# Mutating a minibinder against a Bacteroidota protein

The surface this binder covers is built mostly from strands and loops, with exposed aromatic side chains bordered by acidic ones. It belongs to a large polyvalent protein associated domain-containing protein from Bacteroidota, and the sequence shown may be just one domain. Our 75-residue minibinder meets it mainly with a helix and its first strand.

Target: METVFVTADEAVERISISLQAHFPETVFAVRLEDPVTEREDICGIDVIWVDGPDRDQVEDLLDGFQGVSWDPKSGNLLSRMHHAVNAQGELVRVVYNIDYIFCDGPVEAFTQN

Starting binder: PRYERPEVTVTITDTVRVPDEGGGRRERERRTVRFTATFPVTYRADGDDAERNLQKEIERQVLQIARDVRRLYAQ

Computed backbone of the complex, before any changes:
Amino acid sequence: METVFVTADEAVERISISLQAHFPETVFAVRLEDPVTEREDICGIDVIWVDGPDRDQVEDLLDGFQGVSWDPKSGNLLSRMHHAVNAQGELVRVVYNIDYIFCDGPVEAFTQN
Amino acid sequence: PRYERPEVTVTITDTVRVPDEGGGRRERERRTVRFTATFPVTYRADGDDAERNLQKEIERQVLQIARDVRRLYAQ
Repeated sequence: METVFVTADEAVERISISLQAHFPETVFAVRLEDPVTEREDICGIDVIWVDGPDRDQVEDLLDGFQGVSWDPKSGNLLSRMHHAVNAQGELVRVVYNIDYIFCDGPVEAFTQN
Repeated sequence: PRYERPEVTVTITDTVRVPDEGGGRRERERRTVRFTATFPVTYRADGDDAERNLQKEIERQVLQIARDVRRLYAQ
């Protein structure tokens, strides 16, 4: 089975496309963090919006792009492996070359009922 | 909706990947940082999903803390 490594820049693009497709009326900012060490080729992503879907909805959607997860039993942060179907209809493994996706929204707290 | 804000203590082990001879591969040599963190977690405590909501909020906070710690090691 083929494994596809998605660059951080491409991950940002794929996340943006998915957000547009599922939440077309919401404006999202999708930002790749600057590298924080000389060894870093893996960066986190911030997803920010002011008005729109609940954070849970966005997090559930973007779970399919996560680069890492936390195992509460061991305490370990571990790489996430995903699956996709390529243009030839073949199942491939996908690894996103990012640390994590942090969702920060919606920020409009006082006007909600 | 009813929210609760317990204080939780977790162990976080962050496995930082360093470049190997291949360069650019995600599965590289590892440097382990292990620490204990205590933090408040606000979660929606009503309904059948209360436990799931709590675990999701804990993981979100863990990921934020891991980001902050990595930035400290970058200095």

The structures and binding effects here may be plausible, but all are computed, not measured. Each step mutates the current lead, the best design so far, and is compared with it. Mutations are always in the binder.

## Step 1: I58T

I58, in the binder's helix, rests against the target's W70. What does a smaller, more polar threonine do here?

It is predicted to boost binding, and the variant becomes the current lead. T58 still touches W70, while the binder shifts and brings its L63 against the target's Y100. The gain may come from that repositioning.

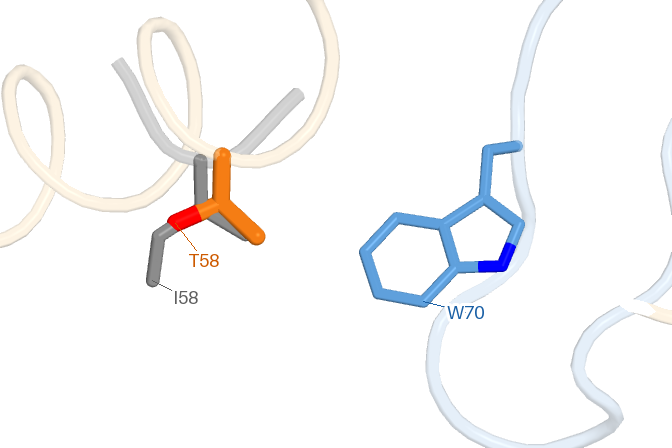
I58T beside the target's W70, with the old side chain gray, the new one orange and target residues blue. In every panel, a dashed line is a polar contact in that particular model; the discussion ignores those that don't recur across predictions.

## Step 2: Q64R

The helix residue Q64 lies on the target's F102. Does a positive charge change anything?

Predicted affinity holds about steady, so the lead stays. R64 keeps the F102 contact and adds a salt bridge to the target's D104. Exposed ion pairs often gain little because water competes for both partners, which may apply here.

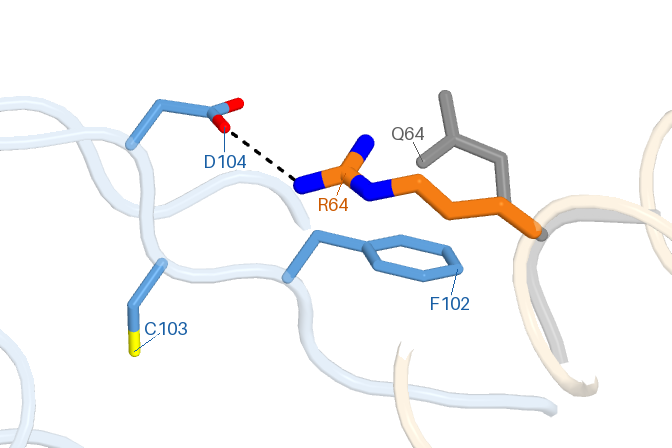
Q64R with the target's F102, C103 and D104.

## Step 3: A66K

A66, also in the helix, only grazes the target's L77. How does a long, charged lysine fare?

The variant scores far below the lead, and the model cannot place it reliably. Lysine may be too large or too polar for this spot near a leucine.

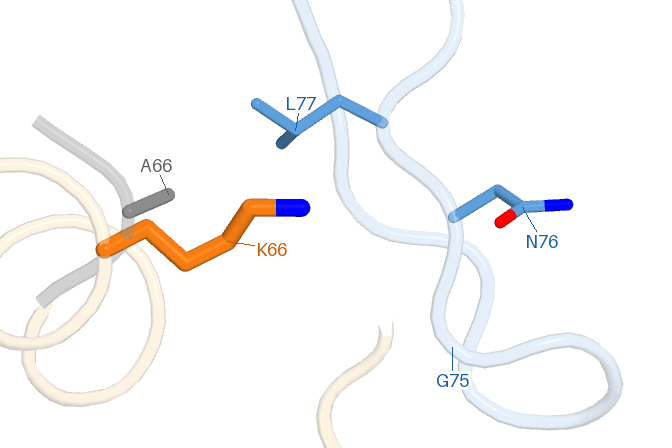
A66K near the target's G75, N76 and L77.

## Step 4: R34L

On the binder's second strand, R34 hydrogen-bonds to the backbone of the target's S74. What happens with leucine?

Predicted affinity falls sharply, and no dependable pose emerges. Leucine's side chain cannot donate a hydrogen bond, so an anchor to the target's loop is probably lost.

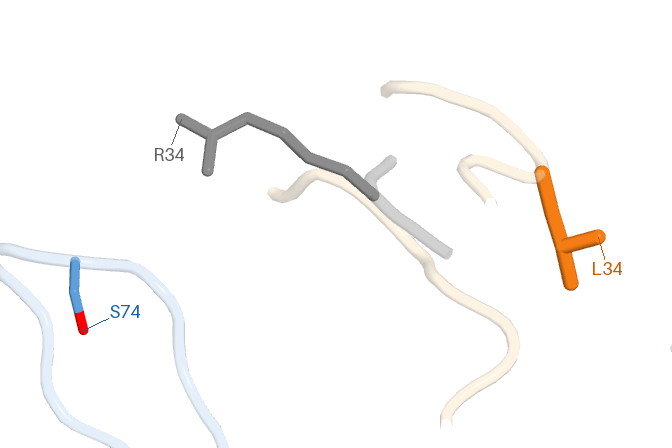
R34L near the target's S74, with the variant laid onto the earlier pose.

## Step 5: Q55W and T58W

In the helix, Q55 brushes the target's W70 and P72, and T58 leans on W70. What if both become tryptophan?

The pair is predicted to diminish binding greatly, leaving the pose uncertain. Such large rings could crowd W70, though either mutation might be responsible.

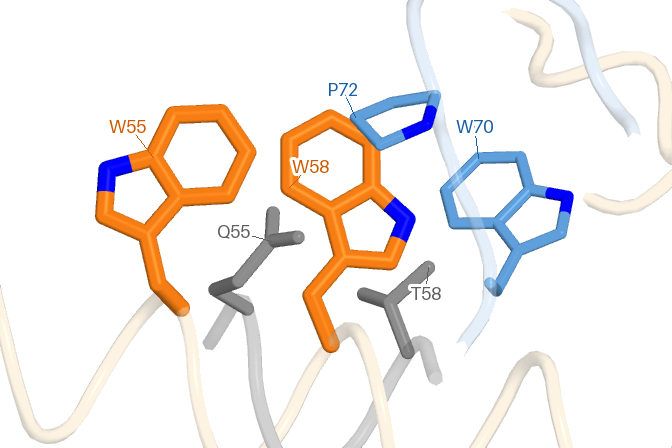
Q55W and T58W beside the target's W70 and P72.

## Step 6: T13P and R67L

T13, in the first strand, makes backbone hydrogen bonds with the target's G75 and L77 and touches N76. The helix's R67 contacts the target's F102 and forms a salt bridge with E33. How do proline and leucine compare?

This design scores far below the lead and has no trustworthy pose. Proline lacks the backbone NH used in strand pairing, and leucine cannot form a salt bridge. Either loss could explain the result.

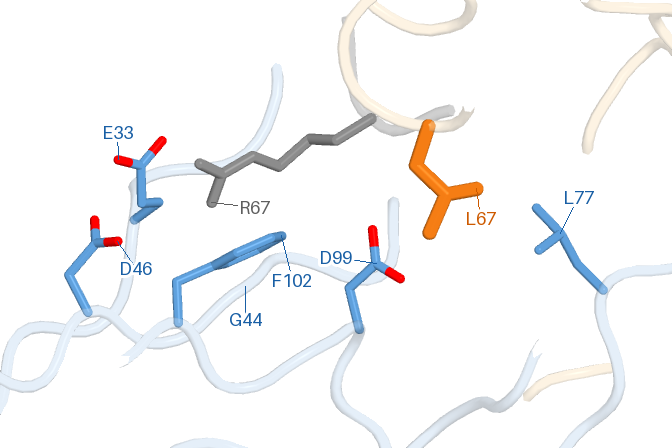
R67L, laid onto the earlier pose, with target residues including E33, D46 and F102.

## Step 7: V10T

V10 sits in the first strand, against the target's W70. Does it matter if a hydroxyl replaces a methyl group?

Predicted affinity falls, and the binder's placement becomes unclear. Threonine has nearly valine's shape, which suggests that this spot prefers a nonpolar surface.

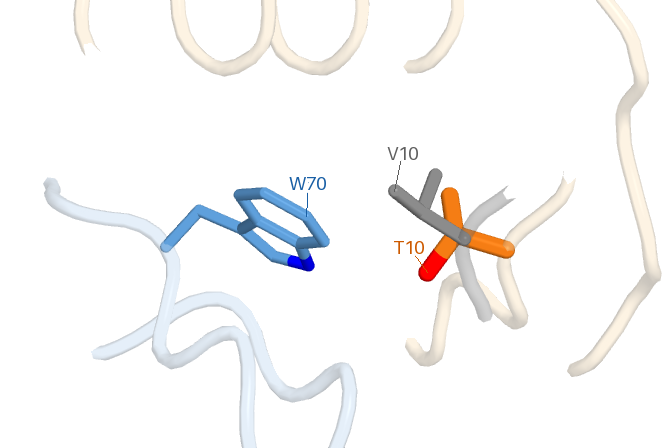
V10T next to the target's W70.

## Step 8: L63F

From the helix, L63 reaches the target's V68, L77, Y100 and F102. What does an aromatic ring do among them?

It is predicted to boost binding greatly, and this becomes the current lead. F63 keeps those neighbors and also reaches the target's S69 and W70, apparently filling the hydrophobic pocket more completely. Elsewhere, the binder's I12 meets the target's L77, and its R60 hydrogen-bonds to the backbone of the target's C103.

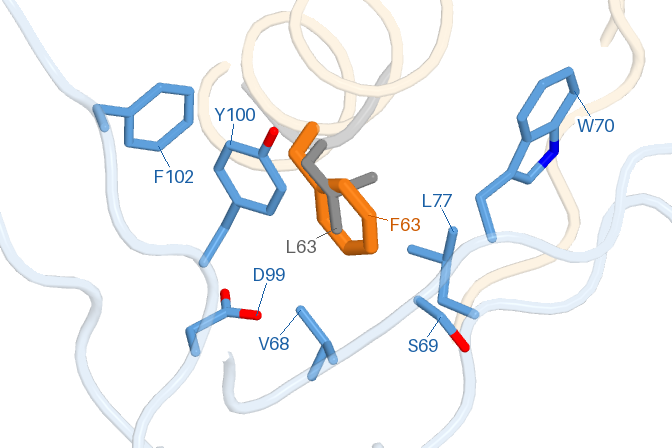
L63F among the target's V68, S69, W70, L77, Y100 and F102.

## Step 9: E59R

The binder's E59, in the helix, lies against the target's W70 and hydrogen-bonds to its backbone. What follows from reversing the charge?

The variant scores below the lead. R59 forms a salt bridge with the target's D63, but sits near its positive R80 and gives up the W70 contacts. The new ion pair probably cannot repay those costs.

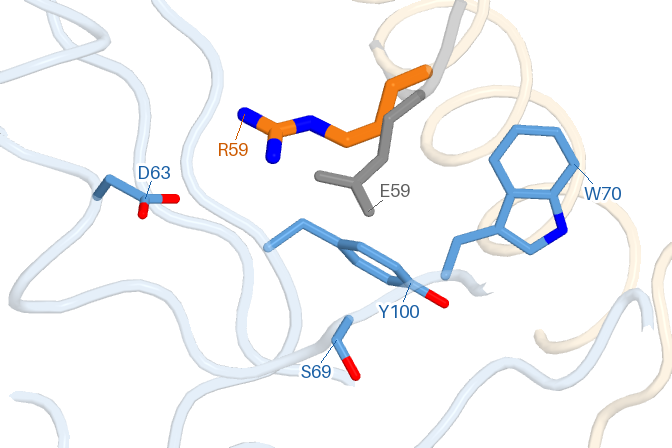
E59R with the target's D63, S69, W70 and Y100.

## Step 10: E59W and R67V

The binder's E59 holds the target's W70, while R67 touches the target's F102 and pairs with E33 and D46. How does the design respond to hydrophobic residues at both sites?

Predicted affinity falls steeply, with no reliable pose. Losing the hydrogen bond or the salt bridges could be the cause, but their effects cannot be separated here.

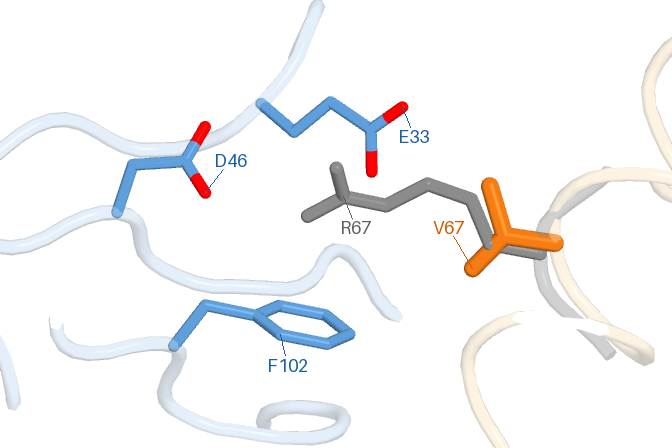
R67V, laid onto the earlier pose, beside the target's E33, D46 and F102.

## Step 11: F63N

The binder's F63 spans the target's pocket from W70 to F102. What about a small, polar asparagine?

It scores far below the lead. N63 retains only the target's Y100 and F102, probably leaving the pocket underfilled and its amide in greasy surroundings.

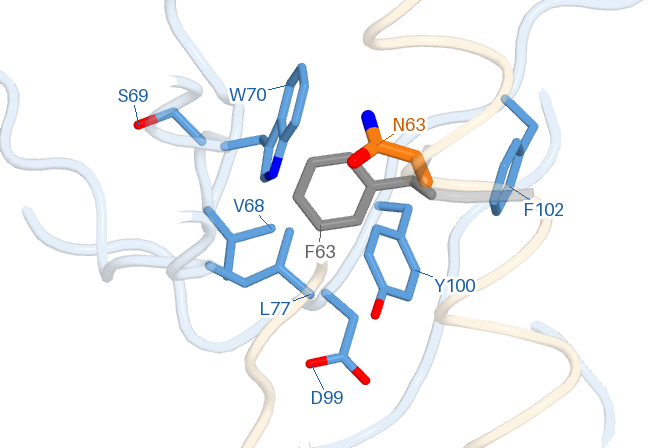
F63N amid the target's V68, W70, L77, Y100 and F102.

## Step 12: V62S

V62 is another helix residue pressed against the target's W70. How does serine perform there?

The mutation is predicted to diminish binding greatly. S62 hardly reaches W70, the pose shifts, and the binder's R17 and R60 lose contacts. Valine's nonpolar bulk likely helps seat the helix.

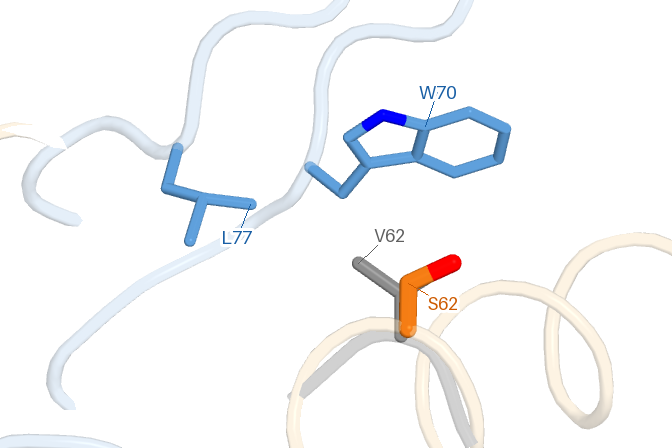
V62S near the target's W70 and L77.

## Step 13: R28K

R28, in a binder loop, has no consistent target contact in the current lead. Does lysine behave differently?

Predicted affinity is essentially unchanged, and the lead is kept. K28 finds no steady partner either. Some helix contacts drop away, apparently at little cost.

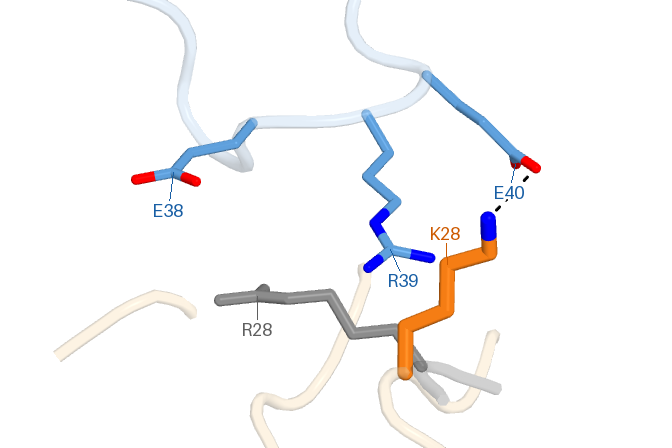
R28K near the target's E38, R39 and E40.

## Step 14: Q55M and Q64K

The binder's Q55 skims the target's W70 and P72, and Q64 rests on the target's F102. What do methionine and lysine do together?

Predicted affinity rises, and both mutations enter the current lead. M55 settles against P72, while K64 stays on F102. A flexible, nonpolar methionine plausibly suits the proline ring, but neither mutation is tested alone, so the credit remains unassigned.

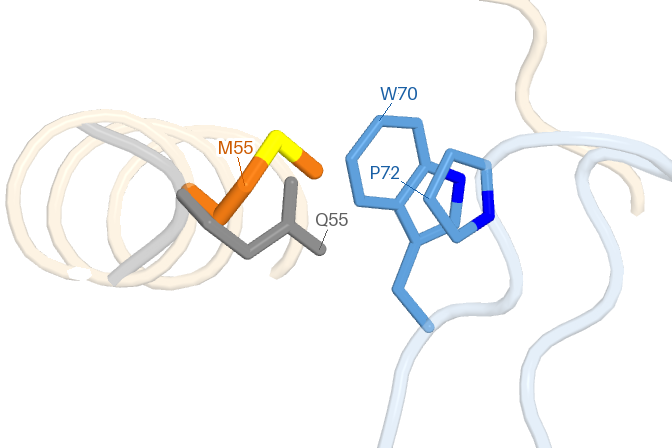
Q55M beside the target's W70 and P72.

## Step 15: D14N

D14, in the first strand, contacts the target's L77. What is the effect of removing its charge?

The variant scores below the lead. N14 makes only glancing contact with L77, and the binder's R17 and R28 slip off the target's T37. These contacts do not explain why aspartate is preferred.

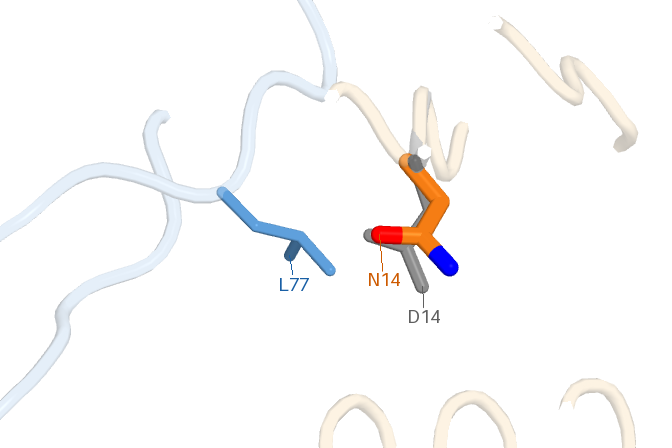
D14N next to the target's L77.

## Step 16: R17L and F63Y

The first strand's R17 touches the target's T37 and forms salt bridges with E38 and D41, while F63 occupies the hydrophobic pocket. What happens with leucine and tyrosine, respectively?

Together they are predicted to diminish binding greatly. L17 loses the salt bridges. Y63 gains a hydrogen bond to the backbone of the target's S69 but loses W70. Either the missing charge or the added hydroxyl could be costly.

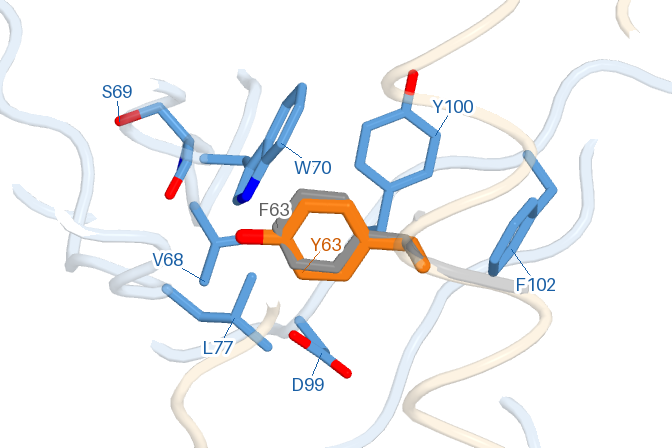
F63Y among the target's V68, S69, W70, L77, Y100 and F102.

## Step 17: F63L

The binder's F63 touches the target's V68, S69, W70, L77, Y100 and F102. With M55 and K64 in place, how does the original leucine compare?

Predicted affinity falls a long way. Of those partners, L63 keeps only Y100 and F102. Hydrophobicity alone seems insufficient without the ring's size and shape.

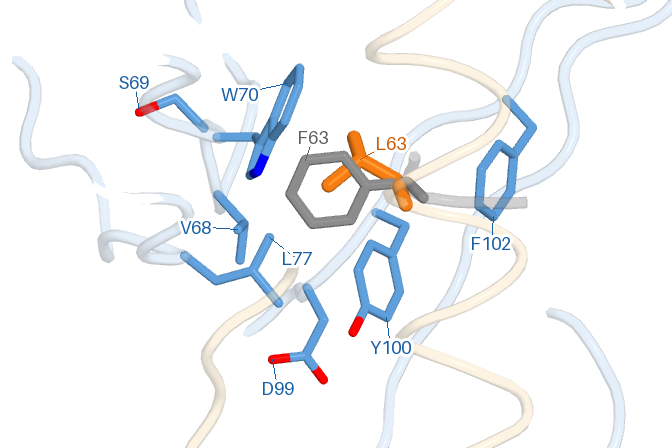
F63L with the target's V68, W70, L77, Y100 and F102.

## Step 18: E59T

The binder's E59 now touches the target's Y100 as well as W70, whose backbone it still hydrogen-bonds. What does a short, neutral threonine do?

It scores below the lead. T59 keeps Y100 but loses W70. Arginine loses W70 too, suggesting that glutamate's reach and ability to accept a hydrogen bond both matter.

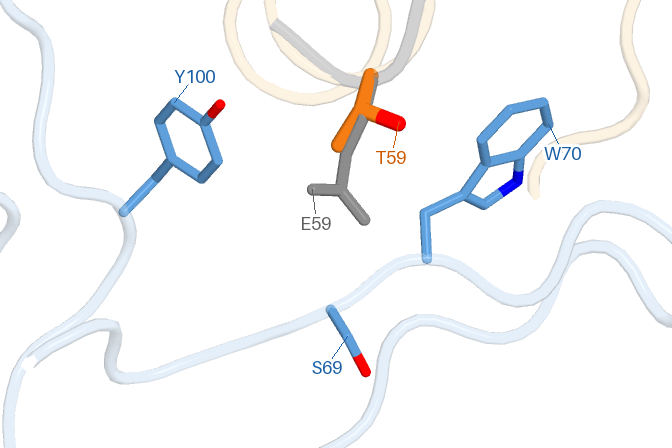
E59T near the target's S69, W70 and Y100.

## What this target wants

The best design comes from step 14 and carries Q55M, I58T, L63F and Q64K. It scores far above the start, and its interface is predicted with confidence.

Final binder: PRYERPEVTVTITDTVRVPDEGGGRRERERRTVRFTATFPVTYRADGDDAERNLMKETERQVFKIARDVRRLYAQ

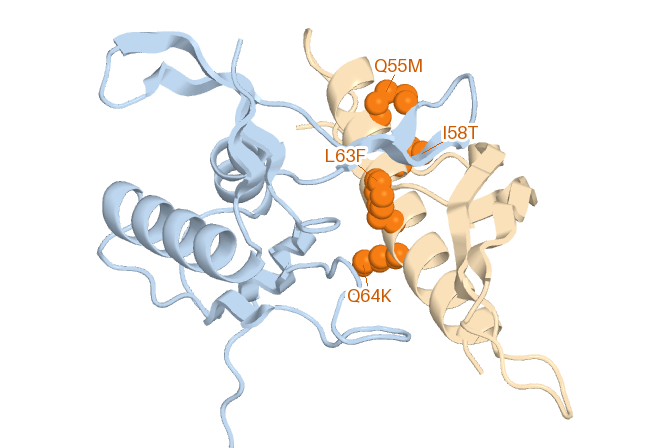
The final complex, with the target pale blue, the binder pale orange and mutated side chains as orange spheres.

The predictions favor phenylalanine at binder position 63, filling the pocket lined by the target's V68, W70, L77, Y100 and F102. Around the target's W70, they favor nonpolar valines at binder positions 10 and 62, threonine over isoleucine at 58, and glutamate at 59 to bond with the backbone. The binder's M55 and K64 are favored as a pair.

At the edges, the models favor keeping the binder's R34 for the target's S74, and D14 beside the target's L77. The binder's T13 pairs with the target's backbone, and its R17 and R67 meet acidic patches. These look worth preserving, though each is mutated only alongside another residue. Binder positions 28 and 64 tolerate the single swaps tried.

The predictions argue against smaller side chains at 63, polar replacements for the two valines, lysine at 66, and paired tryptophans at 55 and 58. A new salt bridge alone does not raise predicted affinity in these steps, and the largest gain accompanies a better-filled hydrophobic pocket.